# Mutating a nanobody against GrdX

The target is the GrdX protein of Proteiniborus sp. DW1.

Target sequence: MEKVIITNNPLIKEKFASTYEVELYHKDYLGVLETVRDKIHLGHELLSHPLAGSIKPNETPYRTILISKNKKQLDMKSLTIIESAIETTKKFIANRPTPDWKDIALFDFQTVDLSLIENVLSNLI

Starting nanobody, numbered sequentially along the chain: EVQLVESGGGVVQPGGSLRLSCVASRIRVEYAIMAWYRQTPGNQRDWLATILRIGMKLYADSVKGRFTVSRDNAKNTVYLQMNSLRPEDTALYYCRDLYGSYWGQGTLVTVSS

Computed backbone of the complex, before any changes:
Amino acid sequence: MEKVIITNNPLIKEKFASTYEVELYHKDYLGVLETVRDKIHLGHELLSHPLAGSIKPNETPYRTILISKNKKQLDMKSLTIIESAIETTKKFIANRPTPDWKDIALFDFQTVDLSLIENVLSNLI
Amino acid sequence: EVQLVESGGGVVQPGGSLRLSCVASRIRVEYAIMAWYRQTPGNQRDWLATILRIGMKLYADSVKGRFTVSRDNAKNTVYLQMNSLRPEDTALYYCRDLYGSYWGQGTLVTVSS
Repeated sequence: MEKVIITNNPLIKEKFASTYEVELYHKDYLGVLETVRDKIHLGHELLSHPLAGSIKPNETPYRTILISKNKKQLDMKSLTIIESAIETTKKFIANRPTPDWKDIALFDFQTVDLSLIENVLSNLI
Repeated sequence: EVQLVESGGGVVQPGGSLRLSCVASRIRVEYAIMAWYRQTPGNQRDWLATILRIGMKLYADSVKGRFTVSRDNAKNTVYLQMNSLRPEDTALYYCRDLYGSYWGQGTLVTVSS
């Protein structure tokens, strides 16, 4: 299945742009989720979960999500998942805004995001 | 060349505990992003836990509350404390330097009655 990587993490573009189609957006975590929701309404399917269970969506500023390149009819499973993820993210941000992290932490979060998506990509071969 | 050496694996009964160690050389664990993975035959390596340079600890849902990652900077060692072990925790366990993308050789954990 052909894949598109939707991300706000510049390390993802650096690592994967030669191998995969990567769309890098200058948006926050919630903005990445909303971009993926728009793609789902256009007929793309989720190929990875929009939330990492290990990192709260208000802690890290970075998120990387896989979607199908091919468009089909609206996938209701993908839509349900992304809407739930958006709602969860809004609740976490409203409860505690993302910290104003210094550069060392920002790079750590970028590196973690890269490591998580590497694992997902290896599993889809 | 960076080297990571895991140890502490073994055979343990369900409900038991083990502590894995990862001794690093030619990097300092306090300035590295260190992670633990595990692998069963025929499957990809599954991420388990990460300790960030700032000390924040992250866990996969499957091990949250049972496993604890920590480090001892004086011994240049990262640990994985594994409690309430289950048969499905049987795997080869690896530590990894995420920043430099270096892996250890693995240490085998077998959970069986």

None of these binders has been made or assayed, and all structures and effects on binding are predictions.

## 1. Binder positions 54 and 58

Lysine in place of Ile54 and histidine in place of Leu58, both in CDR2, are expected to reduce affinity. Ile54 packs against the target's Trp101 and Ala105, whereas lysine finds no stable partner. His58 keeps leucine's contact with target Ile55 and hydrogen-bonds to target Glu59, but leaves Val112. Lost nonpolar packing may outweigh the polar gain. The starting design remains the template, the best design so far and the basis of the next candidate.

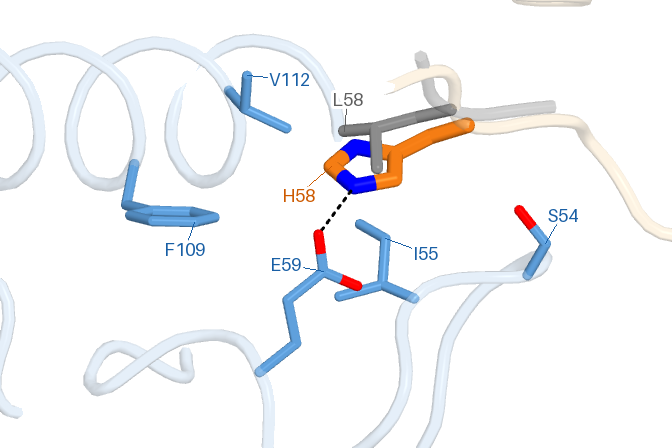
Histidine (orange) in place of Leu58 (gray), with target residues in blue, including Ile55, Glu59 and Val112. Only one of the repeated predictions is pictured each time, with dashes for its possible hydrogen bonds; the description keeps to bonds found in a majority of the models.

## 2. Binder position 54

Phenylalanine in place of Ile54 leaves computed binding about the same. The ring retains the target's Trp101 and Ala105 and also reaches its Asp108 and Phe109. The site evidently has room for a larger hydrophobic group, but wider contact brings no clear benefit, and the template keeps isoleucine.

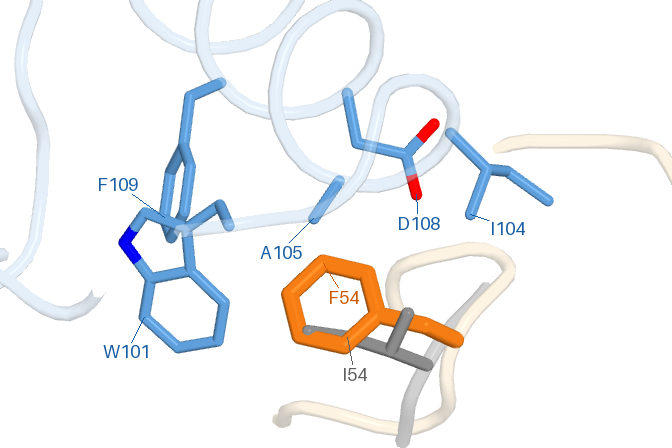
Phenylalanine in place of Ile54, beside target Trp101, Ala105, Asp108 and Phe109.

## 3. Binder position 32

With serine in place of Ala32 in CDR1, predicted affinity is essentially unchanged. Neither side chain makes steady contact with GrdX, so the added hydroxyl has no target partner. The binder's Tyr99 picks up contacts with target Asp108 and Thr111, to no evident advantage. The mutation is not kept.

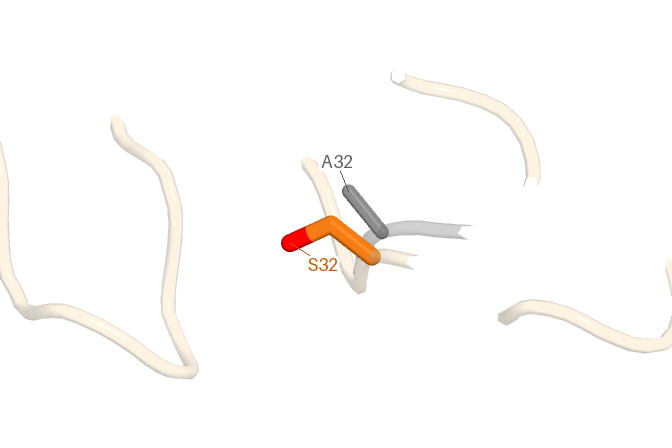
Serine in place of Ala32, with no target residue near enough to be drawn.

## 4. Binder positions 33 and 52

This candidate has valine in place of Ile33 in CDR1 and asparagine in place of Leu52 in CDR2, and computed binding goes down sharply. In the template, Ile33 rests on the target's helical Asp108 and Thr111, while Leu52 covers Asp108, Phe109 and Val112. The candidate has no reliably modelled binding mode. A polar amide facing phenylalanine and valine is a plausible cause, though the paired mutations cannot be separated. Both are dropped.

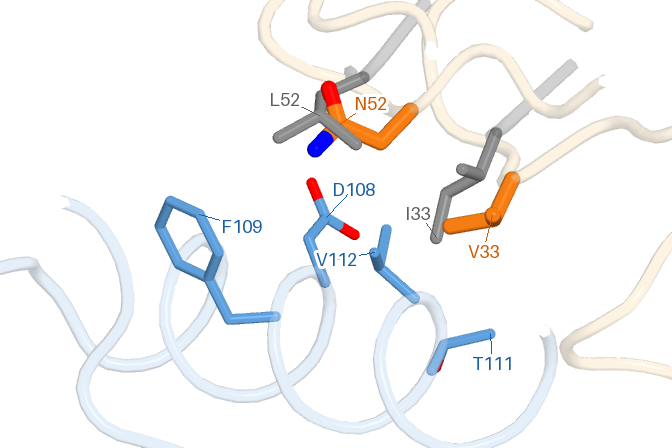
Asparagine in place of Leu52 and valine in place of Ile33, near target Asp108, Phe109, Thr111 and Val112.

## 5. Binder positions 33 and 53

Lysine in place of Ile33, with tyrosine in place of Arg53 in CDR2, is expected to reduce affinity greatly. The template's Arg53 packs on target Ile104 and holds Asp108 through a salt bridge and a backbone hydrogen bond. Tyrosine cannot form that salt bridge, and lysine puts a long, charged chain where a compact hydrophobic one sat. Either could explain why the complex cannot be modelled with confidence. The template stands.

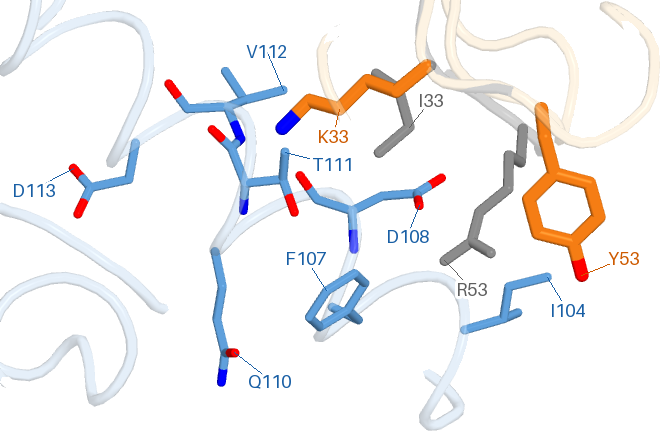
Tyrosine in place of Arg53 and lysine in place of Ile33, overlaid on the template's pose near target Ile104, Asp108 and Thr111.

## 6. Binder position 58

Computed binding goes down steeply with arginine in place of Leu58. Leucine lies against Ile55, in a target loop, and Val112, in a target helix. No dependable pose emerges for the candidate, but this lone mutation suggests that a large, charged group suits that nonpolar patch poorly. Leucine stays.

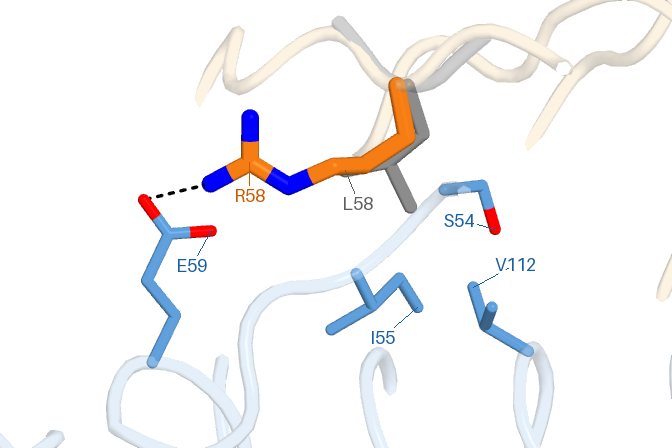
Arginine in place of Leu58, near target Ser54, Ile55, Glu59 and Val112.

## 7. Binder positions 59 and 96

Asparagine in place of Tyr59 in CDR2 and histidine in place of Arg96 in CDR3 are expected to reduce affinity. Position 59 only grazes target Ser54 either way. Arg96, however, forms a salt bridge with target Glu118, which the shorter, mostly neutral histidine does not replace. This seems the likelier cause, although the binder's Lys64 also loses its hydrogen bond to the backbone of target Gly53. Neither mutation is retained.

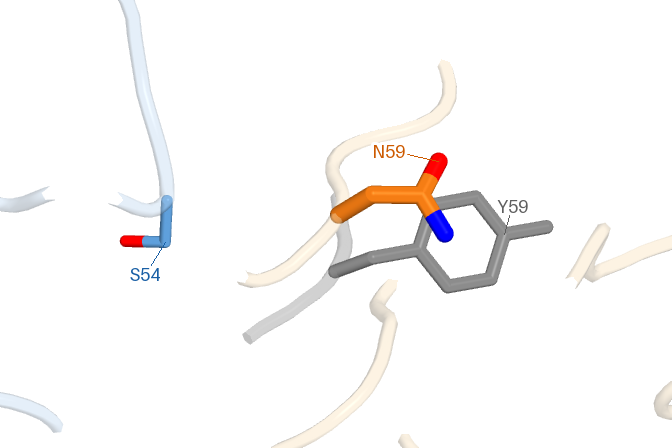
Asparagine in place of Tyr59, beside target Ser54.

## 8. Binder positions 58 and 59

With lysine in place of Leu58 and phenylalanine in place of Tyr59, computed binding goes down. Lys58 keeps target Ile55 and forms a salt bridge with target Glu59, but gives up Val112. Phe59, like tyrosine, just brushes target Ser54. The binder's Trp47 and Ile54 also lose their packing on target Leu116 and Trp101, respectively. An exposed ion pair seems poor compensation for this hydrophobic contact, and the template is unchanged.

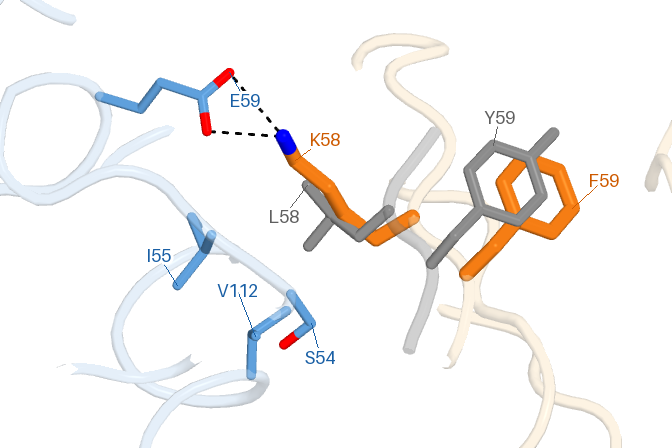
Lysine in place of Leu58 and phenylalanine in place of Tyr59, near target Ser54, Ile55, Glu59 and Val112.

## 9. Binder position 52

Methionine in place of Leu52 is expected to enhance affinity. It packs on the same target residues: Asp108, Phe109 and Val112. Elsewhere, the binder's Asp46 gains a hydrogen bond to target Asn119, while its Arg53 loses the backbone bond to Asp108. A subtly better hydrophobic fit is possible, but the contacts do not account for the gain. This candidate becomes the template.

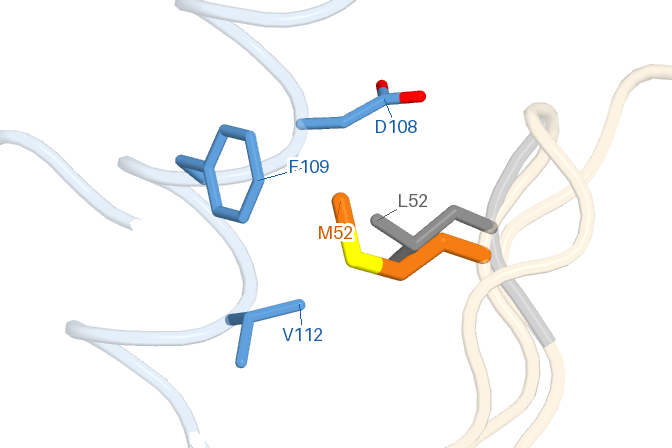
Methionine in place of Leu52, against target Asp108, Phe109 and Val112.

## 10. Binder positions 99 and 101

Computed binding goes up with arginine in place of Tyr99 and aspartate in place of Ser101, both in CDR3. Tyrosine's packing on target Phe107 gives way to a glancing contact between arginine and target Thr111. The binder's residue 101 has no steady partner on GrdX before or after. These contacts explain little, and neither mutation can be credited alone. Both enter the template.

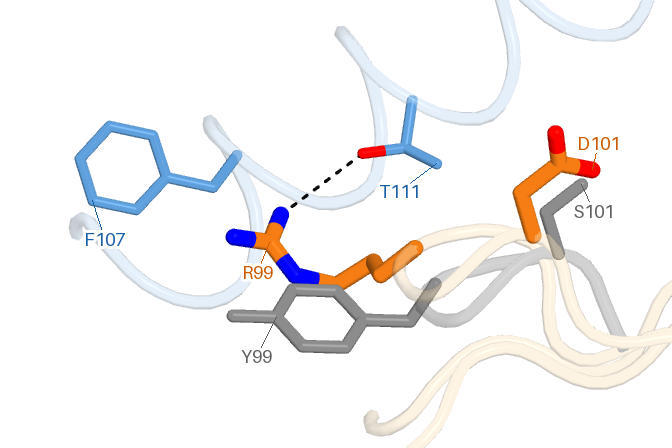
Arginine in place of Tyr99 and aspartate in place of Ser101, with target Phe107 and Thr111.

## 11. Binder positions 52 and 101

Leucine in place of Met52 and serine in place of Asp101 restore two starting residues, and computed binding goes down. Position 52 still covers target Asp108, Phe109 and Val112, and binder position 101 still has no steady contact. The binder's Leu58 slips off target Ser54. The result agrees with the earlier preference for methionine over leucine but leaves aspartate's share unknown. Met52 and Asp101 stay.

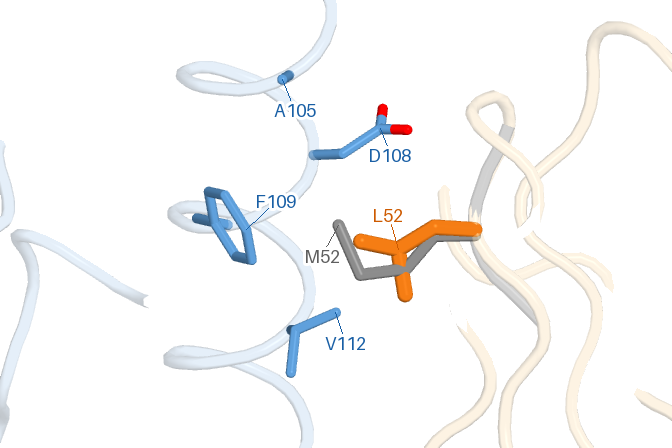
Leucine in place of Met52, near target Ala105, Asp108, Phe109 and Val112.

## 12. Binder position 52

Isoleucine in place of Met52 has little effect on predicted affinity. It keeps target Asp108 and Phe109 but no longer reaches Val112. The binder's Tyr59 gains hydrogen bonds with target Ser54, while its Trp47 loses packing on Ser54 and Asn119. These shifts may cancel out. Methionine is evidently not the only workable hydrophobic residue here, but it remains in the template.

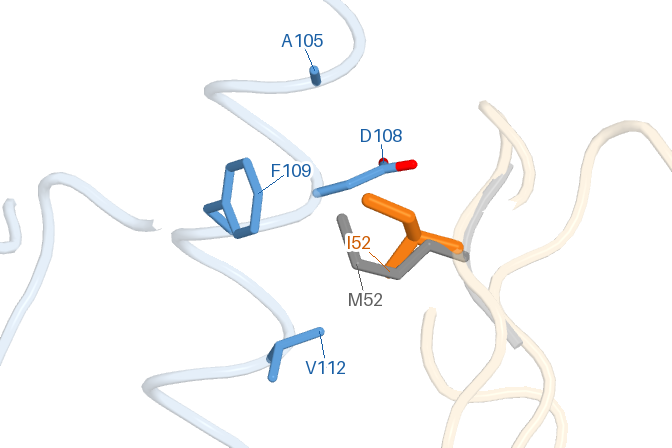
Isoleucine in place of Met52, near target Ala105, Asp108, Phe109 and Val112.

## 13. Binder positions 33 and 53

Arginine in place of Ile33 and tyrosine in place of Arg53 are expected to reduce affinity substantially. Arg33 takes over the salt bridge to target Asp108 and packs on Phe107, leaving Thr111. Tyr53 lies on target Ile104 and Ala105, with a backbone hydrogen bond to Asp108. The nanobody also adopts a different pose, which suggests that the charge cannot simply be moved between loops without disturbing the fit. The candidate is set aside.

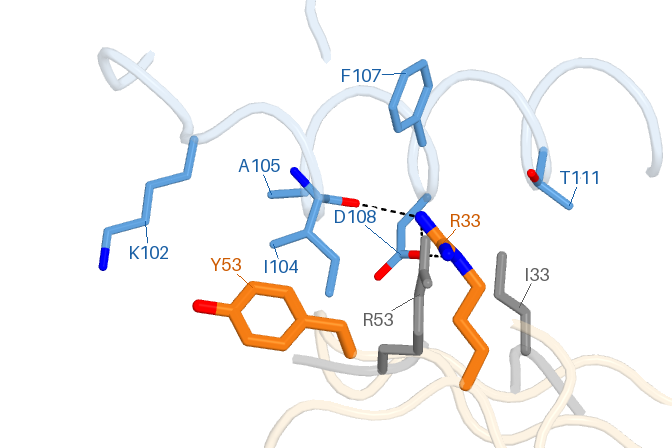
Tyrosine in place of Arg53 and arginine in place of Ile33, near target Ile104, Ala105, Phe107 and Asp108.

## 14. Binder positions 53 and 96

With leucine in place of Arg53 and tyrosine in place of Arg96, computed binding goes down by a wide margin. Leu53 packs on target Ile104 and Asp108 and bonds to the latter through its backbone, while Tyr96 has no stable partner. The salt bridges to target Asp108 and Glu118 both vanish, as does the hold of binder Trp47 on target Asn119. Extra packing by binder Ile54 and Met56 apparently cannot make up for these losses. Both arginines stay.

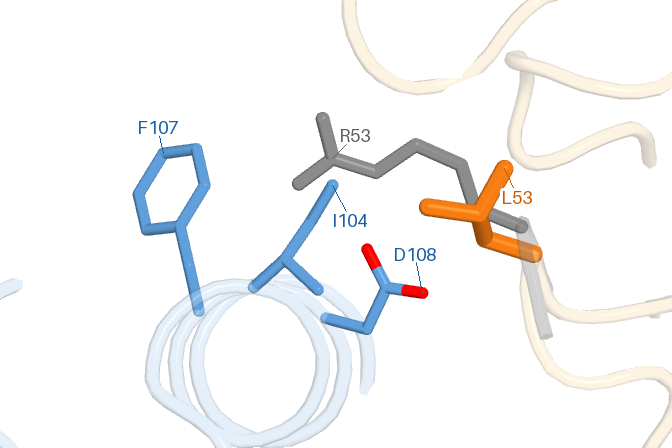
Leucine in place of Arg53, beside target Ile104, Phe107 and Asp108.

## 15. Binder positions 33 and 52

Histidine in place of Ile33 and tryptophan in place of Met52 bring a large fall in predicted affinity. The template's residues both press on target Asp108, with Thr111, Phe109 and Val112 around it. Rigid rings may crowd this stretch of helix, though without a trustworthy pose that remains an inference. Neither mutation is carried forward.

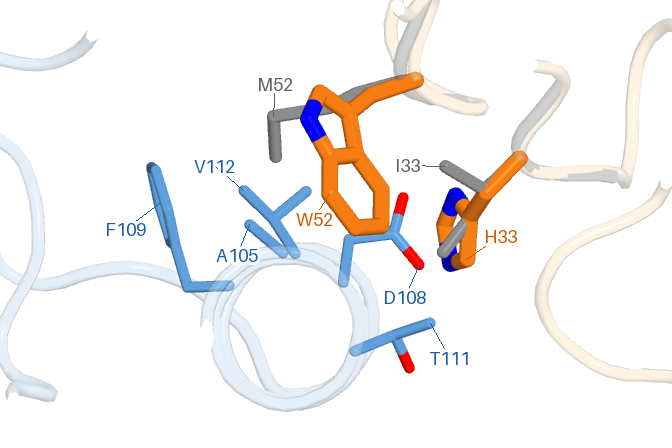
Tryptophan in place of Met52 and histidine in place of Ile33, overlaid on the template's pose near target Asp108, Phe109, Thr111 and Val112.

## 16. Binder positions 98 and 99

Aspartate in place of Leu98 and lysine in place of Arg99, both in CDR3, are expected to reduce affinity. Leucine's packing on target Ser115 becomes a hydrogen bond, while lysine keeps arginine's charge and its faint contact with target Thr111. Stripping water from a carboxylate may cost more than the new bond returns, although the pair does not isolate that effect. The template is retained.

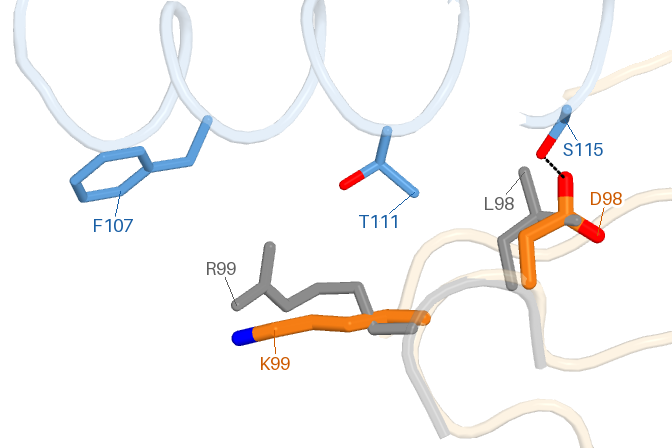
Aspartate in place of Leu98 and lysine in place of Arg99, near target Phe107, Thr111 and Ser115.

## 17. Binder positions 53 and 58

Computed binding holds roughly steady with lysine in place of Arg53 and threonine in place of Leu58. Lysine preserves the salt bridge to target Asp108 and adds a backbone bond to it, along with packing on Ile104. Threonine loses target Val112 but keeps Ile55 and hydrogen-bonds to target Ser54. A conserved charge and a small residue that suits the target loop may explain the tolerance. With no clear gain, the template stands.

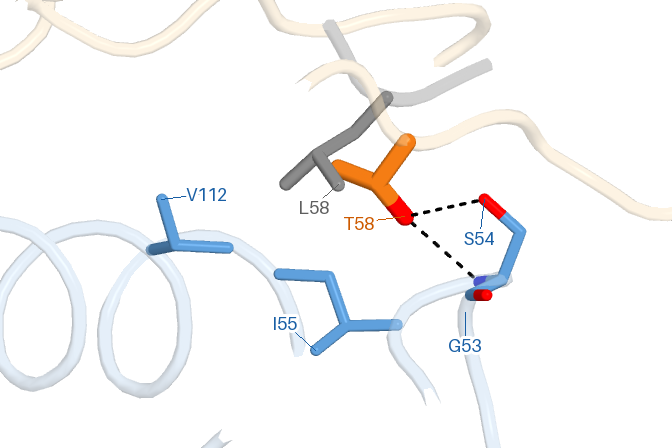
Threonine in place of Leu58, near target Gly53, Ser54, Ile55 and Val112.

## 18. Binder positions 31 and 33

Aspartate in place of Tyr31 and valine in place of Ile33, both in CDR1, are expected to enhance affinity. Position 31 makes no steady target contact in either form, and the shorter valine keeps target Asp108 while losing Thr111. The contacts offer no explanation for the gain. Valine's acceptability here does point to Asn52 as the likelier problem in candidate 4. Both mutations join the template.

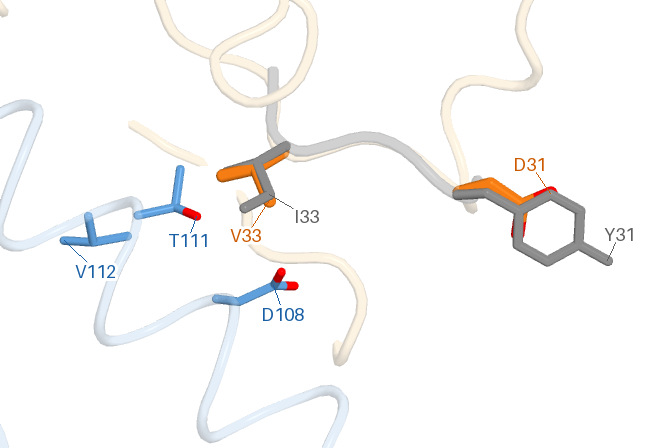
Valine in place of Ile33 and aspartate in place of Tyr31, with target Asp108, Thr111 and Val112.

## What the predictions favor for GrdX

Candidate 18 is the best design overall, with a confidently modelled interface and computed binding far above the start. It carries forward Asp31, Val33, Met52, Arg99 and Asp101.

Final sequence: EVQLVESGGGVVQPGGSLRLSCVASRIRVEDAVMAWYRQTPGNQRDWLATIMRIGMKLYADSVKGRFTVSRDNAKNTVYLQMNSLRPEDTALYYCRDLRGDYWGQGTLVTVSS

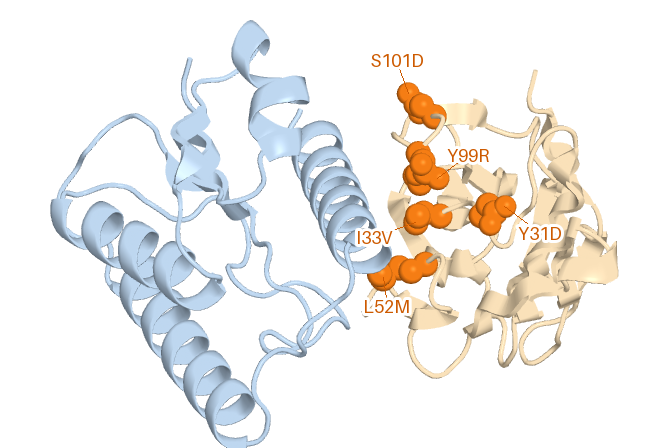
The final complex, with the target in pale blue, the binder in pale orange and the side chains that differ from the start as orange spheres.

The predictions favor a hydrophobic CDR2 surface against the target's Trp101, Ala105, Phe109, Val112 and Ile55. On the binder, this means methionine or isoleucine at 52, isoleucine or phenylalanine at 54, and leucine at 58, where threonine is tolerated alongside Lys53. The binder's Met56 and Trp47, never varied, add packing on target Trp101, Phe109 and Leu116. Compact aliphatic residues suit binder positions 33 and 98, which meet the helical Asp108, Thr111 and Ser115.

Positive charge is favored at two binder positions: arginine or lysine at 53 for target Asp108, and arginine at 96 for target Glu118. Asp31, Arg99 and Asp101 arrive in paired mutations and make little or no contact, so their individual value is uncertain.

The predictions argue against removing either salt bridge, placing long or basic side chains at binder positions 33 and 58, or using asparagine or tryptophan at 52, though most of this evidence also comes from pairs. Candidates that trade the packing of binder residues 58 or 98 for a bond to target Glu59 or Ser115 all have lower computed binding.